A minibinder against the tyrosine recombinase XerC

The surface this binder covered on the site-specific tyrosine recombinase XerC from Streptococcaceae comprised a helical face bearing leucine, histidine and phenylalanine, a neighbouring patch of charged side chains, and adjoining loops. The 93-residue starting design lay against it with its first and third helices.

Target sequence: MYEVWHEWHQTRIEQKLVAPKTLAGEDGRYRNHILPHIPKETILKNIPTSLIKEIIDQLYPIGNHKRIAQSIKSDLSSIFKYAIAHYYITPDQNPMPYITIGRKGLSDELERLKKSDIEDQYLESWELKEVLSIVRKYNEQYARIFEFQALTGMRIGEVLGLKEEAIDFNKNIASVIRTRATHGGASEDSYEGNVKNVQSYRNVQLSLRAVEILKEEIQLNHHHIEFNPDYKDHGWIFTSKSIHKPDYNGTPLHYSVLNNFLNSSENGKLNRKGNPRRAGIDIDNKLSFKKHITTHIFRHTHISFLAEQGVPLEAIQDRVGHTRGSRVTQIYLHVTQKTKNTITPMIDQLTK

Starting binder: DDDDDDDDEDEEDEDQNFLEKSFKAIEQGDDLETLEKLAKKLRKLVRKYRKKANDPDASEDEIEYALRRVRYFVSVIRYFARVIRERREEEEE

Structure prediction before any mutation:
């Protein structure tokens, strides 16, 4: 990445096609906004569209950096076009064609599509109740996990990584940390730099129902400690009870187990040995409404609920953990936009 | 490379839900008659899996899995029997 950026930037300097202020801006934007996300040694053809979108979404929040985001997109588009022209990459390796900002008509259509997609990313209260009721019929532990996630807004890896020592039952507080669990860590949310420095990064206040769930799960674990010689008591709360894989007993559940439970169908899937895979419940086809259910939806539902109750975005972000360019901000904006449509009748009260 | 992770799909969620209900009966202090009925159901479950382990048509993997379930639920039965004994002693006082 850096080598191609530097060559591109030097060519613009040597050709004197742009003002010195523009060149200084290009350098500043690279150092401050590109380099932190794309290491110097990164190979251009390995840069996915999703990474570019993440960089731009961090810079395109309400109120700030819109013009910087547009400039970053322009710089990156020029760099990748330069790389194509010099045969460093092929045109199909360019991640930029689907990155759009501010295109008239197209931008409006993309925003409409994002809005519709966002409504499918969280549940109304009655939809949540239906999902939990269905899950509970098949597996009561998984129902408790999803309910706890909905009541706390925690990431699934944070839920599965909870230890008893992290819960203050006198104050009803969970100390949420980012750590890599042995078997049940959410690897996509894990941060290898945080493993060596395990510190609480937020406290989450627990509702009475959330506390009940933790106590139920801990009590289940105590029964397993008493009867199950394979159960490892290392203080994890949401643990594997697998009969087939007793070595995992007492270790954190893996989030893939939960996703496979929700999304896998019974329709003839086989393992490598030719035996039927564990059938998931195929929950999407059991709902009275049409949404795709993953573990993320329970966290998004928590955010949507708080936004509807008028909780400020900063307070929501502190509770659920900050996420740049995240669904948190998009859900909040979507939900509060509905409130904006009701404000104008209230404004007339000011002058009555 | 845990190709054997797919064998977790033979785990019956019904057995786990039954086990959780059985533990809740202990926690709630349900009477000895209820606990003894649950112990009978646990013994029936063990006999079911022993029968599966002795099925002449069963594969080696099916036999091994059935025997793991036998050992698992025998351990549960021993725990349940201890709890029932302790409850009888408490009622005599």
């Amino acid at each position: 990445m850096y080598e191609v950026w530097h060559e591109w930037h030097q060519t613009r300097i040597e050709q004197k096609l742009v003002a010195p202020k523009t060149l200084a801006g290009e350098d500043g934007r690279y150092r401050n906004h590109i380099l932190p996300h794309i290491p110097k040694e990164t190979i251009l053809k390995n840069i996915p569209t999703s990474l570019i979108k993440e960089i731009i979404d961090q810079l395109y929040p309400i109120g700030n950096h819109k013009r910087i985001a547009q400039s970053i997109k322009s710089d990156l588009s020029s760099i990748f076009k330069y790389a194509i022209a010099h045969y460093y990459i092929t045109p199909d390796q360019n991640p930029m064609p689907y990155i759009t900002i501010g295109r008239k008509g197209l931008s409006d259509e993309l925003e409409r599509l994002k809005k519709s997609d966002i409504e499918d990313q969280y549940l109304e209260s009655w939809e949540l109740k239906e999902v939990l009721s269905i899950v509970r019929k098949y597996n009561e532990q998984y129902a408790r996990i999803f309910e706890f996630q909905a009541l706390t807004g925690m990431r699934i890896g944070e839920v599965l990584g909870l230890k008893e020592e992290a819960i203050d039952f006198n104050k009803n507080i969970a100390s949420v940390i980012r750590t890599r669990a042995t078997h049940g860590g959410a690897s996509e949310d894990s941060y290898e730099g945080n493993v060596k420095n395990v510190q609480s990064y937020r406290n989450v206040q627990l509702s009475l129902r959330a506390v009940e769930i933790l106590k139920e799960e801990i009590q289940l674990n105590h029964h397993h400690i008493e009867f199950n010689p394979d159960y490892k008591d290392h203080g994890w709360i949401f643990t594997s009870k697998s009969i087939h894989k007793p070595d995992y007993n007492g270790t954190p559940l893996h989030y893939s187990v939960l996703n496979n439970f929700l999304n896998s169908s019974e329709n003839g899937k086989l393992n490598r040995k030719g035996n039927p895979r564990r059938a998931g419940i195929d929950i999407d086809n059991k709902l009275s409404f049409k949404k795709h259910i993953t573990t993320h939806i329970f966290r998004h539902t928590h955010i949507s609920f708080l936004a509807e109750q008028g909780v400020p975005l900063e307070a929501i972000q502190d509770r659920v953990g900050h996420t740049r360019g995240s669904r948190v901000t998009q859900i909040y904006l979507h939900v509060t936009q509905k409130t904006k449509n009701t404000i104008t009748p209230m404004i007339d009260q000011l002058t009555k | 490379d845990d190709d054997d992770d797919d064998d977790d799909e033979d785990e019956e969620d019904e057995d786990q839900n039954f086990l959780e209900k059985s533990f809740k009966a202990i926690e709630q202090g349900d009477d000895l008659e209820t606990l003894e009925k649950l112990a009978k159901k646990l013994r029936k479950l063990v006999r079911k899996y022993r029968k599966k382990a002795n099925d002449p048509d069963a594969s080696e993997d099916e036999i091994e899995y059935a025997l793991r379930r036998v050992r698992y639920f025998v351990s549960v039965i021993r725990y349940f029997a201890r709890v029932i004994r302790e409850r009888r002693e408490e009622e005599e006082e």

All structures and binding changes described here were computed predictions, not measurements. Each round made substitutions in the current lead, the best binder up to that point.

Round 1. The starting binder received D13→M and F23→L, both in helix 1. D13 had formed a salt bridge with target R278, and F23 had rested against target L220, H223 and F227. For this binder, the pair was predicted to hinder binding, and it was dropped. In a shifted pose, M13 only grazed target Y138, while L23 kept the ring's partners and added H224. The lost salt bridge or the missing aromatic face may have been responsible.

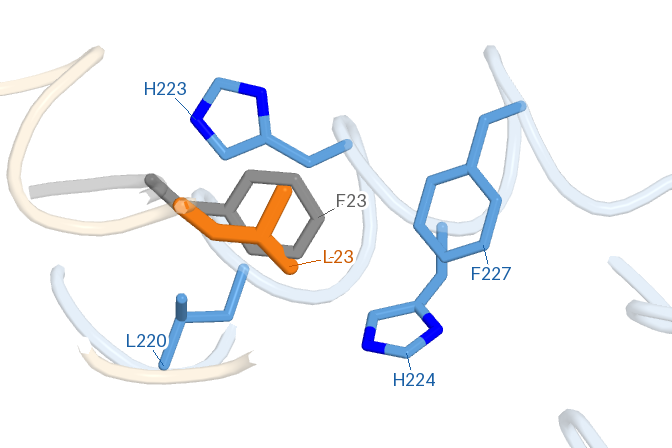
F23→L beside target L220, H223, H224 and F227, with the old side chain gray, the new one orange and target residues blue. Throughout, dashed lines are the polar contacts of just the one model drawn; only those that persist from model to model count as bonds in the text.

Round 2. E11→M, Q16→E and E20→A altered helix 1. E11 had no regular partner, Q16 hydrogen-bonded to the backbone of target K241, and E20 paired with target R144 while touching L220 and lying near the like-charged E140. Predicted binding deteriorated sharply, and the lead stood. The variant could not be placed reliably on the target. Losing the R144 salt bridge was a plausible cause, though not one tested alone.

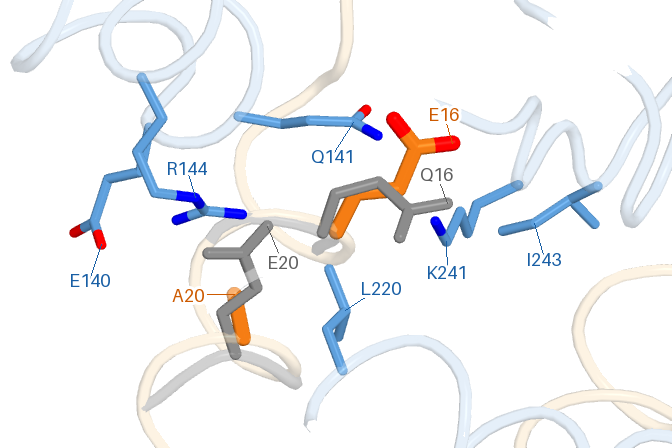
Q16→E and E20→A, overlaid on the earlier design's pose, near target E140, R144, L220 and K241.

Round 3. D8→S, D13→N and E20→Q neutralised three acids that had, respectively, brushed target K245 and paired with target R278 and R144. The variant was expected to grip about as tightly as the current lead, and was not adopted. The pose shifted: S8 made no lasting contact, N13 hydrogen-bonded to target N139, and Q20 hydrogen-bonded to R144 while still touching L220. A neutral polar group of glutamate's length could apparently stand in at position 20.

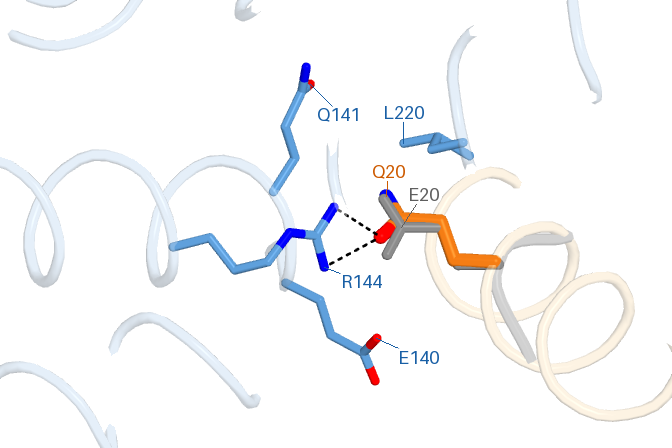
E20→Q among target E140, Q141, R144 and L220.

Round 4. E20→L and R82→N replaced the binder's salt-bridge partners for target R144 and E226, one on each contacting helix. When they were introduced, modelled binding declined steeply, and both were discarded. No dependable pose emerged. Leucine cannot hydrogen-bond to arginine, and asparagine lacks arginine's charge and reach, so either substitution could have removed an anchor.

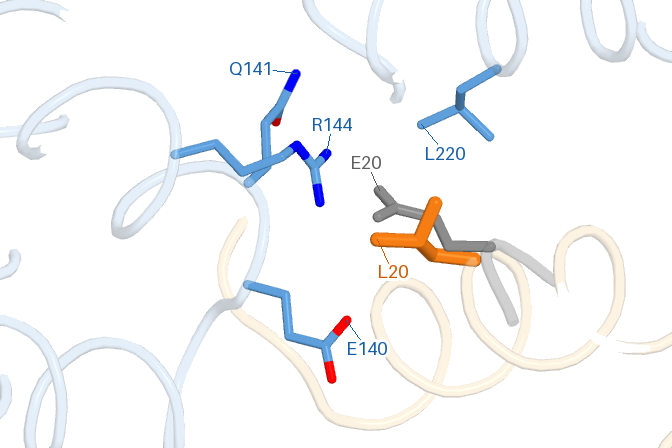
E20→L with target E140, Q141, R144 and L220.

Round 5. E27→Y was combined with D61→I. E27, in helix 1, had touched target Q219 and hydrogen-bonded to H223, whereas D61, in helix 3, scarcely reached target K273. The prediction was that the pair impaired binding, so the lead was retained. Y27 met only Q219, I61 had no stable partner, and in the shifted pose binder L19 left target F227. Losing the bond to H223 may have contributed.

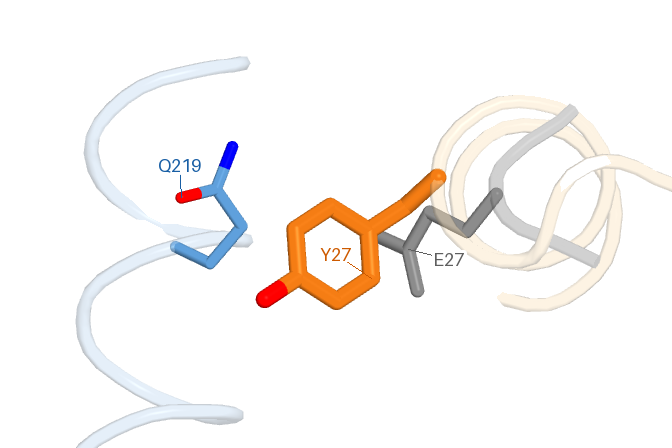
E27→Y beside target Q219, with the old binder overlaid on the new pose.

Round 6. E9→A, D10→K and Q16→L changed the early part of helix 1. E9 had leaned on target R278, D10 had no regular contact, and Q16 had bonded to the backbone of target K241. The set was predicted to be beneficial, and the variant became the current lead. A9 and K10 made no steady contacts, but L16 settled against target K241 and I243, and as the pose shifted, binder Y72 took up a hydrogen bond to the K241 backbone. Added nonpolar packing was a reasonable explanation, although the reduced negative charge might also have helped.

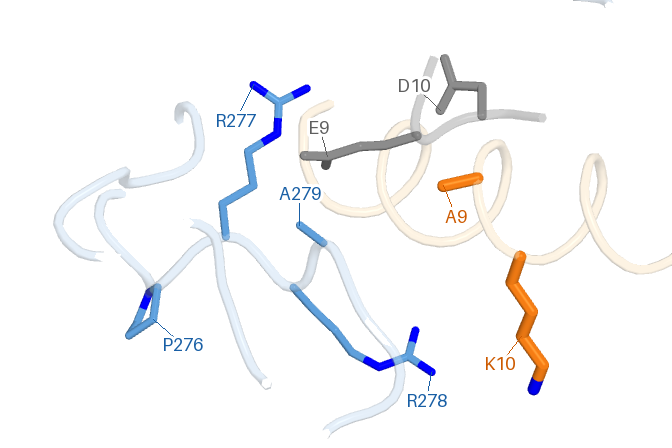
E9→A and D10→K near target P276, R277, R278 and A279.

Round 7. The new lead received E27→I and Y72→W. E27 had engaged target Q219 and H223, and Y72, in helix 3, had lain against target F227 and I243 while bonding to K241. These substitutions greatly hindered predicted binding and were rejected. I27 touched target Q219, L220 and H223, and W72 spread across F227, N228, S242, I243 and N249, but neither kept its predecessor's hydrogen bond. The pose shifted and binder F23 left target L220, suggesting that the wider contact came at the expense of fit.

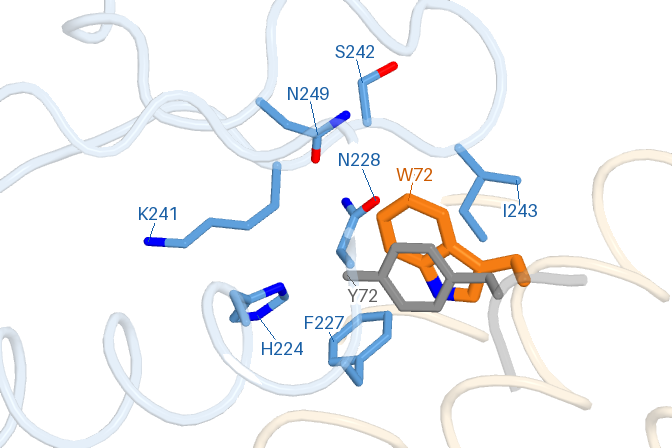
Y72→W amid target F227, N228, K241, S242, I243 and N249.

Round 8. E27→D shortened the acid facing target Q219 and H223, and S75→N enlarged a helix 3 residue touching target F227. Computed binding improved, and this variant became the current lead. D27 hydrogen-bonded to both Q219 and H223, while N75 stayed against F227. The shorter carboxylate probably suited this polar pair, with which tyrosine and isoleucine had formed no hydrogen bonds, but N75 may have shared in the gain.

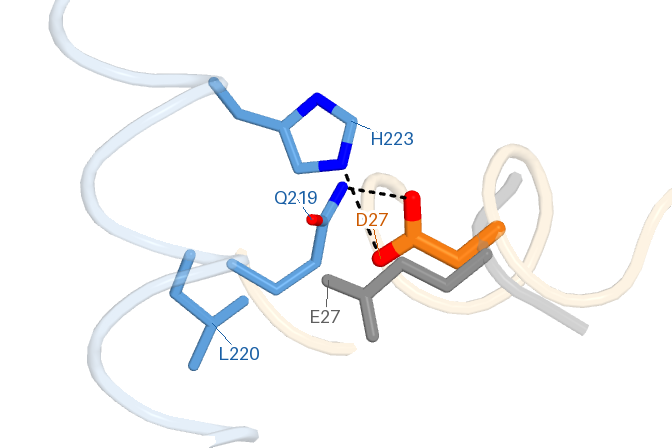
E27→D beside target Q219, L220 and H223.

Round 9. K24→Q, L42→M and Y65→N altered one residue in each helix. K24 had formed salt bridges with target E140 and E216, L42 had no steady contact, and Y65 had rested on target H244. The variant was expected to grip more loosely than the current lead, and was set aside. Q24 only skimmed target E140 and R144, M42 remained uninvolved, and N65 added a hydrogen bond to H244. New salt bridges elsewhere in the shifted pose apparently did not make up for losing the lysine's charge or the tyrosine's ring.

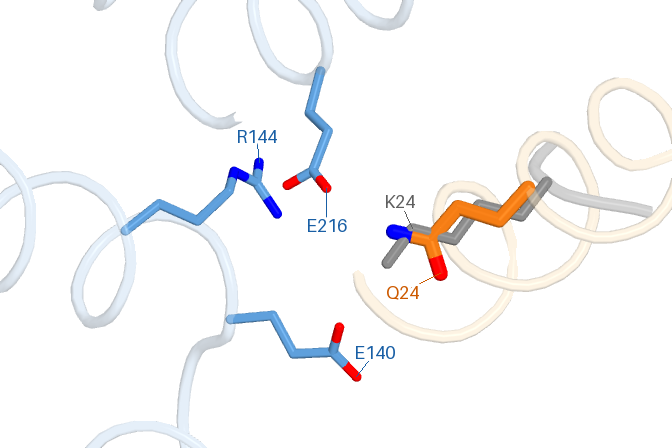
K24→Q near target E140, R144 and E216.

Round 10. F23→L removed the ring lying against target L220, H223, H224 and F227, and Y72→F took the hydroxyl from a residue contacting target F227, K241 and I243. With both introduced, predicted binding declined severely, and the lead was kept. The binder moved to another site, with L23 on target L106, S107 and L110, and F72 on L110, L113, K114 and D117. This probably reflected a weakened fit at the original surface.

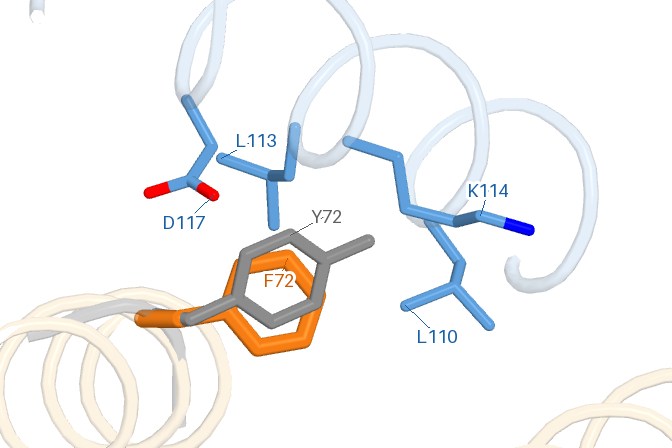
Y72→F with target L110, L113, K114 and D117, the old binder overlaid on the new pose.

Round 11. D13→M, E20→D and R68→L came together. In the lead, D13 hydrogen-bonded to target N139, E20 paired with target R144, and R68, in helix 3, bonded to the backbone of target H244. The set strongly impaired modelled binding and was dropped. The binder relocated, leaving D20 without a partner, M13 on target V328, I331 and Y332, and L68 on I303, L313 and I316. Trading polar anchors for greasy side chains may have favored this other patch.

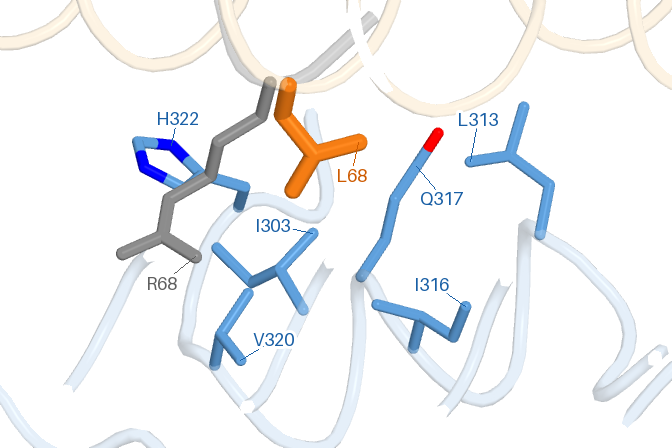
R68→L near target I303, L313 and I316, the old binder overlaid on the new pose.

Round 12. E20→D and Y65→N shortened the binder's partners for target R144 and H244. They were predicted to be detrimental, and the lead stood. D20 retained the salt bridge and N65 still touched H244, but the pose shifted, and binder D13 and N17 lost hydrogen bonds to target N139 and Y138, respectively. The shorter acid may have pulled helix 1 out of position, although the lost ring at 65 could also have mattered.

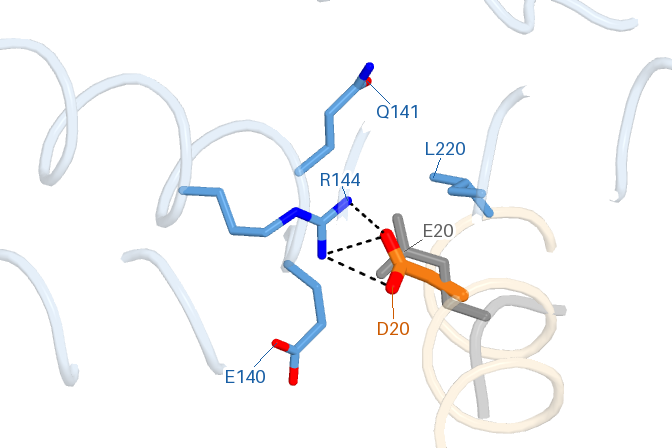
E20→D among target E140, Q141, R144 and L220.

Round 13. L19→A, F23→I and E62→L were made together. L19 had touched target F227, F23 had covered target L220, H223, H224 and F227, and E62, in helix 3, had no regular partner. The combination was predicted to hinder binding severely and was not kept. No reliable pose was found, but trimming two neighbouring side chains plausibly hollowed out the packing around F227.

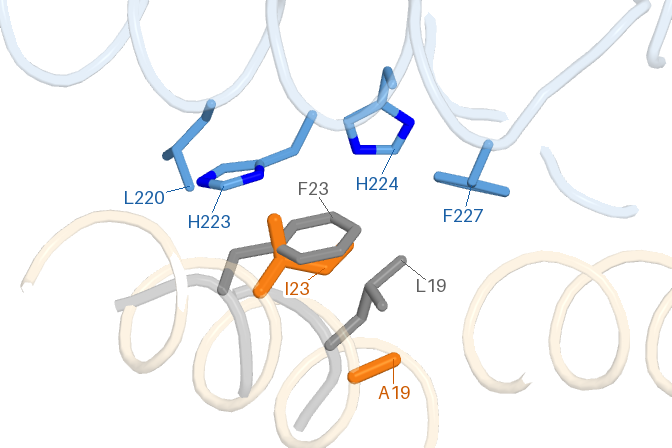
F23→I and L19→A, overlaid on the earlier design's pose, beside target L220, H223, H224 and F227.

The best design overall came from round 8. It carried E9→A, D10→K, Q16→L, E27→D and S75→N, and was predicted to bind better than the start, with a confidently modelled interface.

Final binder: DDDDDDDDAKEEDEDLNFLEKSFKAIDQGDDLETLEKLAKKLRKLVRKYRKKANDPDASEDEIEYALRRVRYFVNVIRYFARVIRERREEEEE

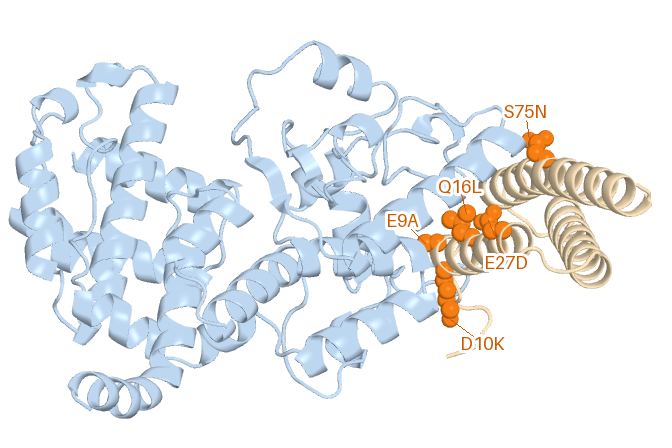
The final complex, with the target pale blue, the binder pale orange and side chains that differ from the start as orange spheres.

Because substitutions always came in groups, the preferences at single positions remained inferences. The predictions favored a nonpolar and aromatic centre, with binder L19, F23, Y72, V76 and Y79 around target F227, leucine at 16 against target I243, and a tyrosine at 72 able to bond to the target's K241 backbone. Around it they favored matched polar groups: glutamate or glutamine at 20 for target R144, lysine at 24 for E140 and E216, aspartate at 27 for Q219 and H223, and arginine at 82 for E226. They argued against aliphatic residues at 23, short or nonpolar ones at 20, bulky hydrophobic ones at 27, asparagine at 65, and tryptophan or phenylalanine at 72.